The target was glutathione S-transferase, with this sequence: MSIIFHITRCEQWENAKLEGVYRGDTLDSEGFVHCSTSKQIVKVANTLFRSQKGLVLLSIETGRVQSEIRYEGAEGSELYPHIYGPLNINAVVKVIDFEPAKNGMFVPPKGIRQSRHKPPCSGRGH

The starting binder was a nanobody, numbered sequentially along its chain: EVQLLESGGGEVQPGGSLRLSCAASGFTFSSYPMSWYRQAPGKQREWVSVILSDGTTFYAESVKGRFTISRDNAKNTLYLQMSSLRAEDTAVYYCAKLEFVGPRGVRRYWGQGTLVTVKP

Predicted complex (target, then binder):
């Protein structure tokens, strides 16, 4: 079993929990959900999400994902995981707040630094 | 340079069938994912289906079980077989060549579109 990651807005994750499935912004427009490996996630965050607040990082266990996962990318470039379908939320095994540092850049998450008394999205989502 | 020409659109009654074709040129057809999109009046263009270079297919939930995407690499042609058509399938259908670029980049090259009208 391996872990892949998806960056999304806190609001989108909260809605997905209510609906029982996560579709993200790109499933209807592109046909798949964009994901990253552990080696890719900080680069993706700093390339596409720099200075954005209110994000969460979803840790996804590939063995629990019901939709097909394909690793795809430009010829000669590294491959990224794509989930071709809705993401069943029980495949998401960990969710953490994913906030940029003061300079707007993201760093690798350390996992357990989050307090049990402060669930993801605690400053949002009433 | 990339050229995509759709055909096969027309009027059909609910429950009817149509087969769309897309003639492709200006690139190595077999090496790229190919996709169908559609755009209803006043709506955003939406993804319908994709066929990858290895033949693997995926469908939007709204068309799954009714539409079949296929490709003929010898003829550089993409197809969409549509059946059990409904009024909400009325749209201009677009063929697209897909290129993955960067971490989340998908570049799309579009055809001119072919109109499908499902008359009640």
């Amino acid at each position: 079993m391996s872990i892949i990651f998806h960056i999304t807005r806190c609001e989108q994750w909260e809605n997905a929990k209510l609906e029982g499935v996560y579709r993200g912004d790109t499933l209807d427009s592109e046909g798949f959900v964009h994901c990253s490996t552990s080696k890719q996630i900080v680069k993706v965050a700093n390339t596409l999400f720099r200075s954005q607040k209110g994000l969460v990082l979803l840790s996804i266990e590939t063995g629990r994902v019901q939709s097909e996962i394909r690793y795809e990318g430009a010829e000669g470039s590294e491959l990224y995981p794509h989930i071709y379908g809705p993401l069943n939320i029980n495949a998401v095994v960990k969710v953490i707040d994913f906030e940029p540092a003061k300079n707007g850049m993201f760093v690798p998450p350390k996992g357990i630094r989050q307090s049990r008394h402060k669930p993801p999205c605690s400053g949002r989502g009433h | 340079e990339v050229q995509l020409l759709e055909s096969g659109g027309g009027e059909v009654q609910p429950g009817g069938s149509l087969r769309l074709s897309c003639a492709a040129s200006g690139f190595t057809f077999s090496s790229y994912p190919m996709s169908w999109y559609r755009q209803a009046p006043g709506k955003q263009r939406e993804w319908v289906s994709v066929i990858l270079s290895d033949g693997t297919t995926f469908y939007a939930e709204s068309v799954k079980g009714r539409f079949t995407i296929s490709r003929d690499n010898a003829k550089n042609t993409l197809y969409l077989q549509m059946s059990s058509l409904r009024a909400e399938d009325t749209a201009v259908y677009y063929c697209a060549k897909l290129e993955f670029v960067g971490p989340r980049g998908v570049r799309r090259y579009w055809g001119q579109g072919t109109l499908v009208t499902v008359k009640p």

Every structure and effect described here was computed, and none has been confirmed by experiment.

The first variant carried F100H in the binder's CDR3 loop, where the phenylalanine rested against target residues F32, E72, G73 and H82. With F100H, the binder was predicted to hold the target far less firmly. No reliable model of the complex emerged, so the new contacts were unknown. Histidine's smaller, more polar ring may have been a poor substitute on this partly aromatic surface. The starting design remained the parent sequence.

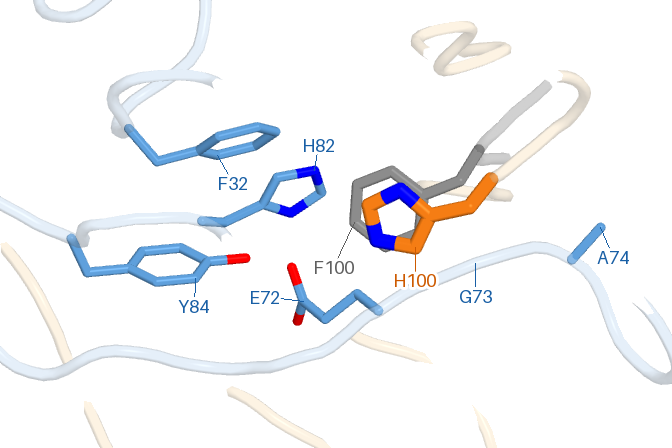
F100H is shown beside target F32, E72, G73 and H82, with the old side chain gray, the new one orange and target residues blue. Here and below, any dashes link polar atoms that lie close in one sampled model; the description keeps to bonds found in a majority of the models.

F100T replaced the same ring, which lay against target F32 and H82, with a short, branched side chain. In a word, the prediction was worse, and by a wide margin. Again the binder could not be placed with confidence, and F100 stayed. Together, the two variants suggested that this site needed a large nonpolar surface.

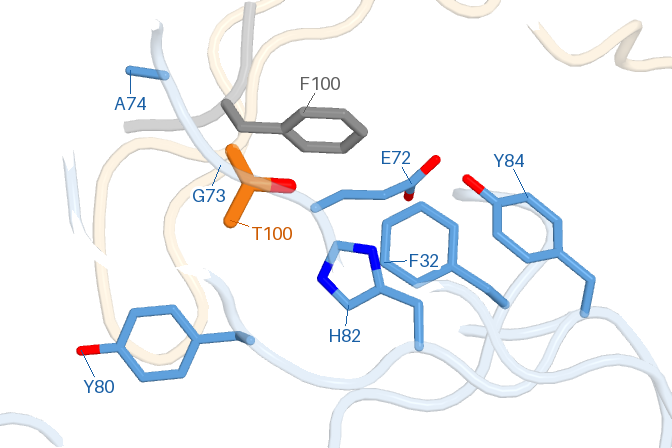
F100T is shown with target F32, E72, G73 and H82.

V106R changed a CDR3 valine that only grazed target E30, F32 and H34. The mutation was a large predicted loss for binding and was discarded. There was no dependable structure to inspect. Although arginine could in principle have paired with target E30, its long, charged side chain may not have fitted the space.

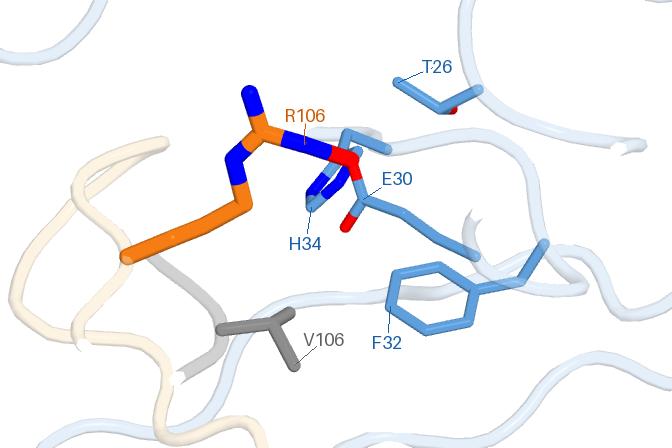
V106R is shown with target E30, F32 and H34.

In CDR2, F58R replaced a ring that lay across target E68, R70 and Y84. With this mutation, the binder was expected to grip the target far more weakly, so F58 was retained. The binding arrangement was left uncertain. Plausibly, arginine both gave up the ring's packing and brought a positive charge too near target R70.

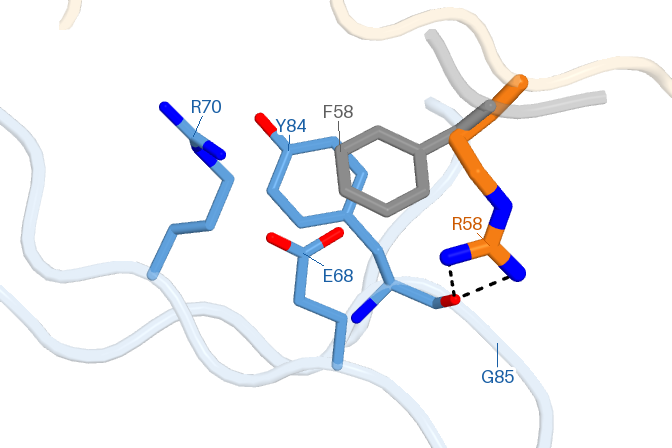
F58R is shown with target E68, R70 and Y84.

V106I added one carbon to the valine that skimmed target E30, F32 and H34. The computed effect could be summed up as neutral. Isoleucine sat more fully against target E30 and F32, but that extra contact apparently earned little. The parent sequence kept its valine.

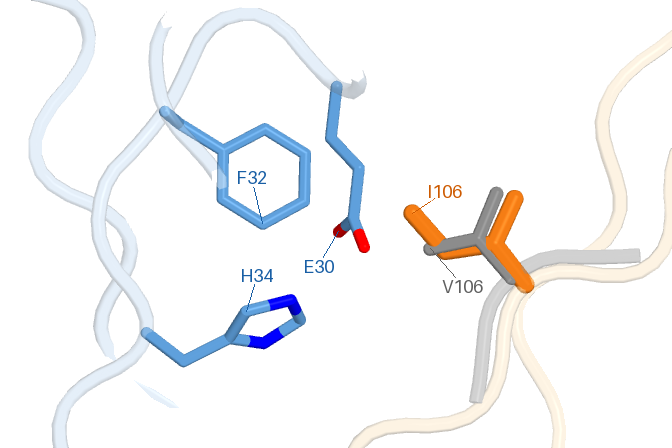
V106I is shown with target E30, F32 and H34.

P103G removed a CDR3 proline that leaned on target Y80. This was a large loss for modelled binding, and the proline was kept. Glycine made only glancing contact with target V44 and Y80, and binder Y37 lost its hydrogen bond to the backbone of target S29. Proline restricts a backbone whereas glycine frees it, so the mutation probably cost loop shape as well as packing.

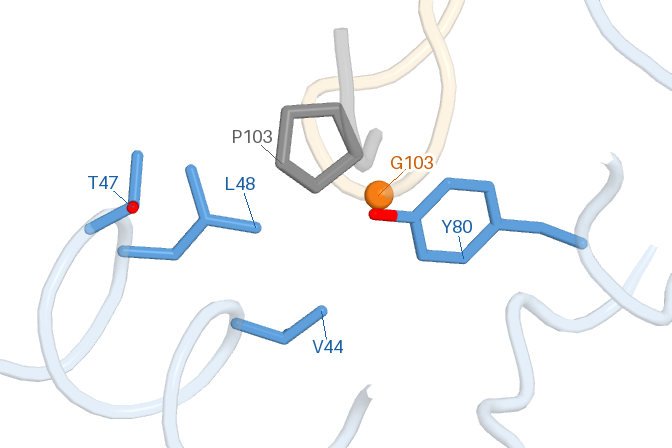
P103G is shown with target V44 and Y80.

L52H altered a CDR2 leucine that sat against target R70. With L52H, the binder was predicted to hold the target more firmly. Histidine preserved that contact and added a hydrogen bond to target Y84, although binder W47 no longer pressed on target S29. A ring able to form hydrogen bonds seemed to suit this polar patch. This variant became the parent sequence.

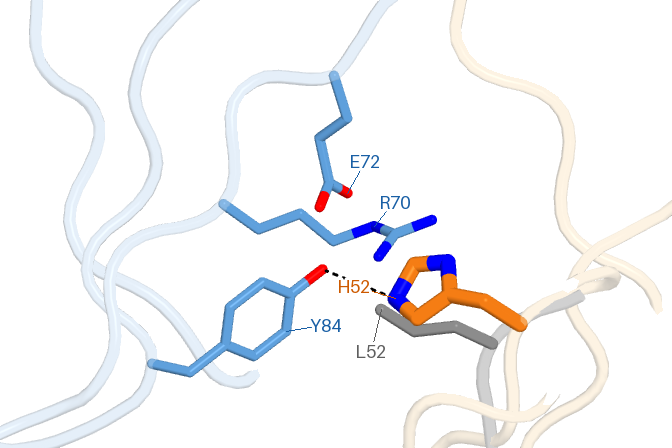
L52H is shown with target R70, E72 and Y84.

F58I put a branched aliphatic side chain in place of the ring spanning target E68, R70 and Y84. Put briefly, the prediction was much worse, and the mutation was dropped. Isoleucine reached only Y84 of the three, and binder H52 lost its hydrogen bond to that tyrosine. New contacts from binder V50, R104 and R108 did not compensate. Hydrophobicity alone appeared insufficient without the ring's breadth.

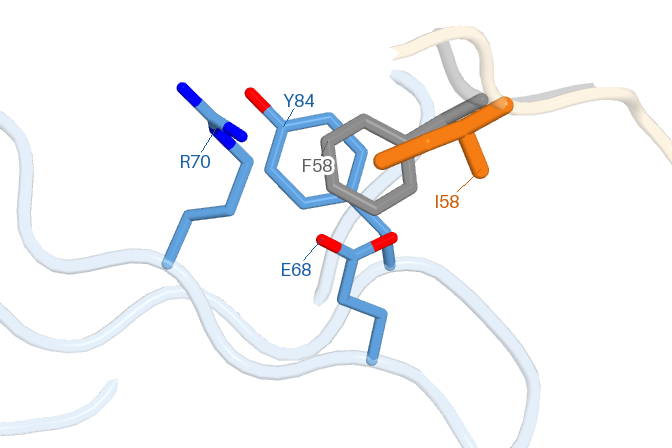
F58I is shown with target E68, R70 and Y84.

R104Y exchanged a CDR3 arginine that lay against target H34 and L48. It was a predicted gain for binding. Tyrosine kept both contacts, added target C35, V44 and Y80, and formed hydrogen bonds to target S36 and the C35 backbone, while binder F100 lost its contact with target F32. The ring probably filled this largely uncharged site better than arginine had. R104Y joined L52H in the parent sequence.

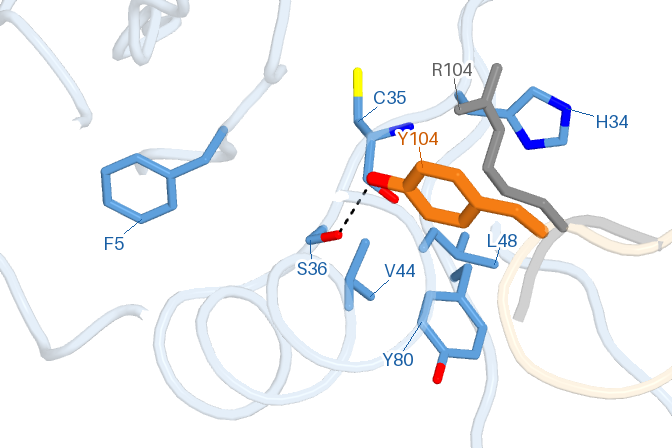
R104Y is shown with target H34, C35, S36, V44, L48 and Y80.

G105P replaced the adjacent glycine, which had no lasting contact with the target. With proline there, the modelled binder held the target less firmly, and the parent sequence stood. Proline made no stable contact either, while binder Y104 lost its packing against target C35 and Y80 and its hydrogen bond to target S36. The stiffer backbone may have shifted its neighbour.

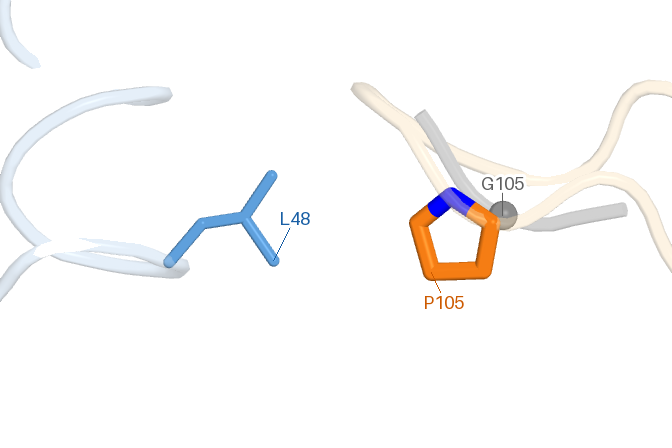
G105P is shown with target L48.

F58K substituted lysine for the ring covering target E68, R70 and Y84. The word for its predicted effect was worse. Lysine touched target Y84 and formed a salt bridge with target E68, but left target R70 uncovered. Binder H52 traded its hydrogen bond to target Y84 for simple packing, and binder F100 regained target F32. The charge pair seemed not to repay the loss of the ring, and F58 stayed.

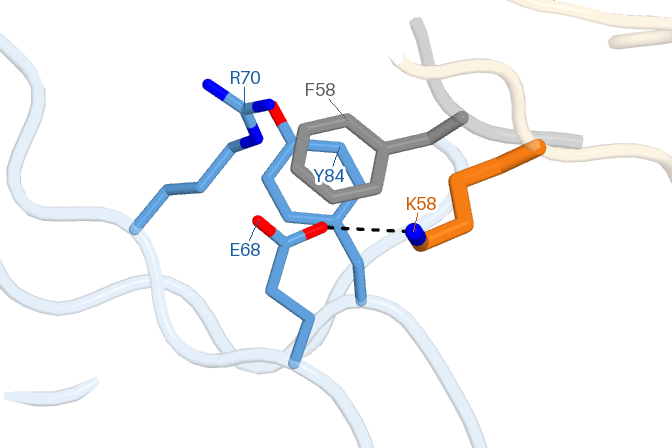
F58K is shown with target E68, R70 and Y84.

D54R reversed the charge of a CDR2 aspartate that formed a salt bridge with target R70. The mutation was a heavy loss for computed binding and was not kept. No trustworthy arrangement of the complex was found, but the likely cause was that attraction to target R70 had become repulsion.

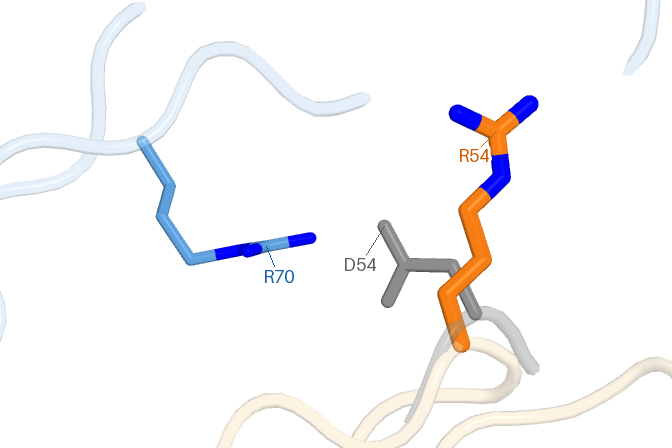
D54R is shown with target R70.

T56V swapped a hydroxyl for a methyl group on a CDR2 threonine that was hydrogen-bonded to target R70. With T56V, the binder was predicted to hold the target about as firmly as before. Valine merely brushed that arginine, which suggested that the hydrogen bond had contributed little. The parent sequence retained T56.

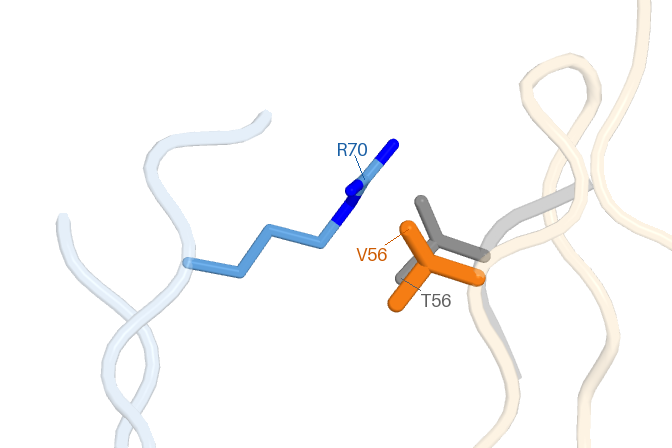
T56V is shown with target R70.

G102S+G105P+V106T changed three CDR3 residues together. Neither glycine had a stable target contact, and the valine lightly touched target E30 and F32. In a word, the prediction was better. S102 settled against target Y80 and hydrogen-bonded to target H82, T106 formed hydrogen bonds with target E30, and P105 just grazed that glutamate. Binder F100 recovered target F32 and gained a backbone hydrogen bond with target A74, and binder P103 reached target V44, although binder Y104 lost its hold on target H34, C35 and S36. The loop seemed to have reseated as a unit. No single mutation could be credited, and G105P alone had been unfavorable. All three entered the parent sequence.

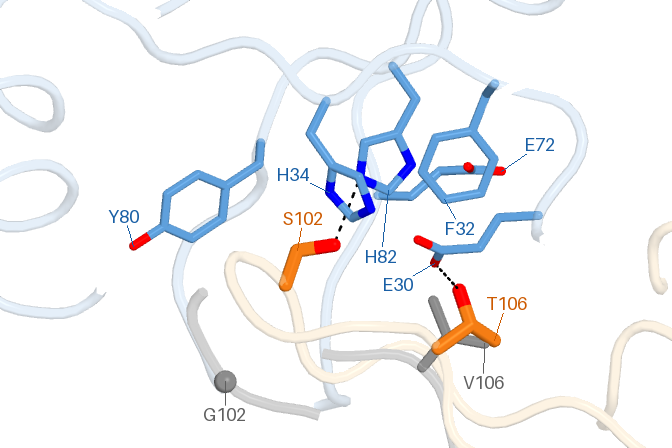
G102S and V106T are shown with target E30, F32, Y80 and H82, with the old binder laid onto the new pose.

T56N+F58W+P105N involved both loops. Binder T56 had only light contact with target E68 and R70, F58 covered those two and target Y84, and P105 skimmed target E30. The combination was a large predicted loss for binding and was set aside. Tryptophan kept the ring's partners, while N56 and N105 scarcely reached target R70 and H34, respectively. Despite new contacts from binder V50, H52 and Y104, binder S102 lost target Y80 and H82, and binder P103 lost target V44. A disturbed CDR3 was a plausible cause, but the effects of the three mutations could not be separated.

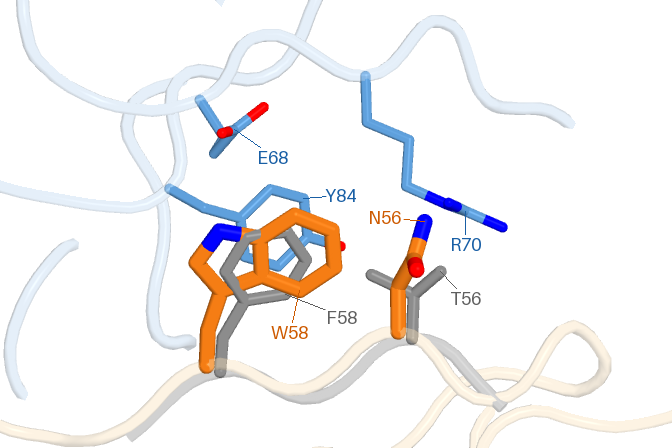
F58W and T56N are shown with target E68, R70 and Y84.

The best design carried L52H+G102S+R104Y+G105P+V106T and was predicted to bind far better than the starting nanobody, with a confidently modelled interface. Its sequence was: EVQLLESGGGEVQPGGSLRLSCAASGFTFSSYPMSWYRQAPGKQREWVSVIHSDGTTFYAESVKGRFTISRDNAKNTLYLQMSSLRAEDTAVYYCAKLEFVSPYPTRRYWGQGTLVTVKP

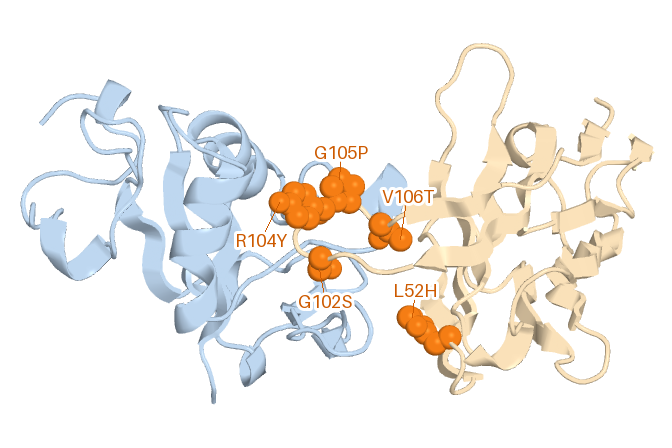
The whole final complex is shown with the target pale blue, the binder pale orange and the side chains that differ from the start as orange spheres.

Around target R70 and Y84, the predictions favored a CDR2 with a hydrogen-bonding histidine at 52, a negative charge at 54 and phenylalanine at 58, while the hydroxyl at 56 appeared dispensable. In CDR3, they favored phenylalanine at 100 against target F32 and H82, proline at 103 against target V44, L48 and Y80, and tyrosine at 104, which ended up against target T47 and L48. Small hydroxyl-bearing residues at 102 and 106, bonded to target H82 and E30, were favored as a set with proline at 105. Binder Y37, W47 and R108 supplied hydrogen bonds to the target backbone at D28 and S29, though none was varied.

The predictions argued against smaller or more polar replacements for the rings at 58 and 100, positive charge at 54, 58 or 106, glycine at 103, and proline at 105 on its own. Overall, they favored a binder that added hydrogen bonds while keeping its aromatic packing and its salt bridge to target R70.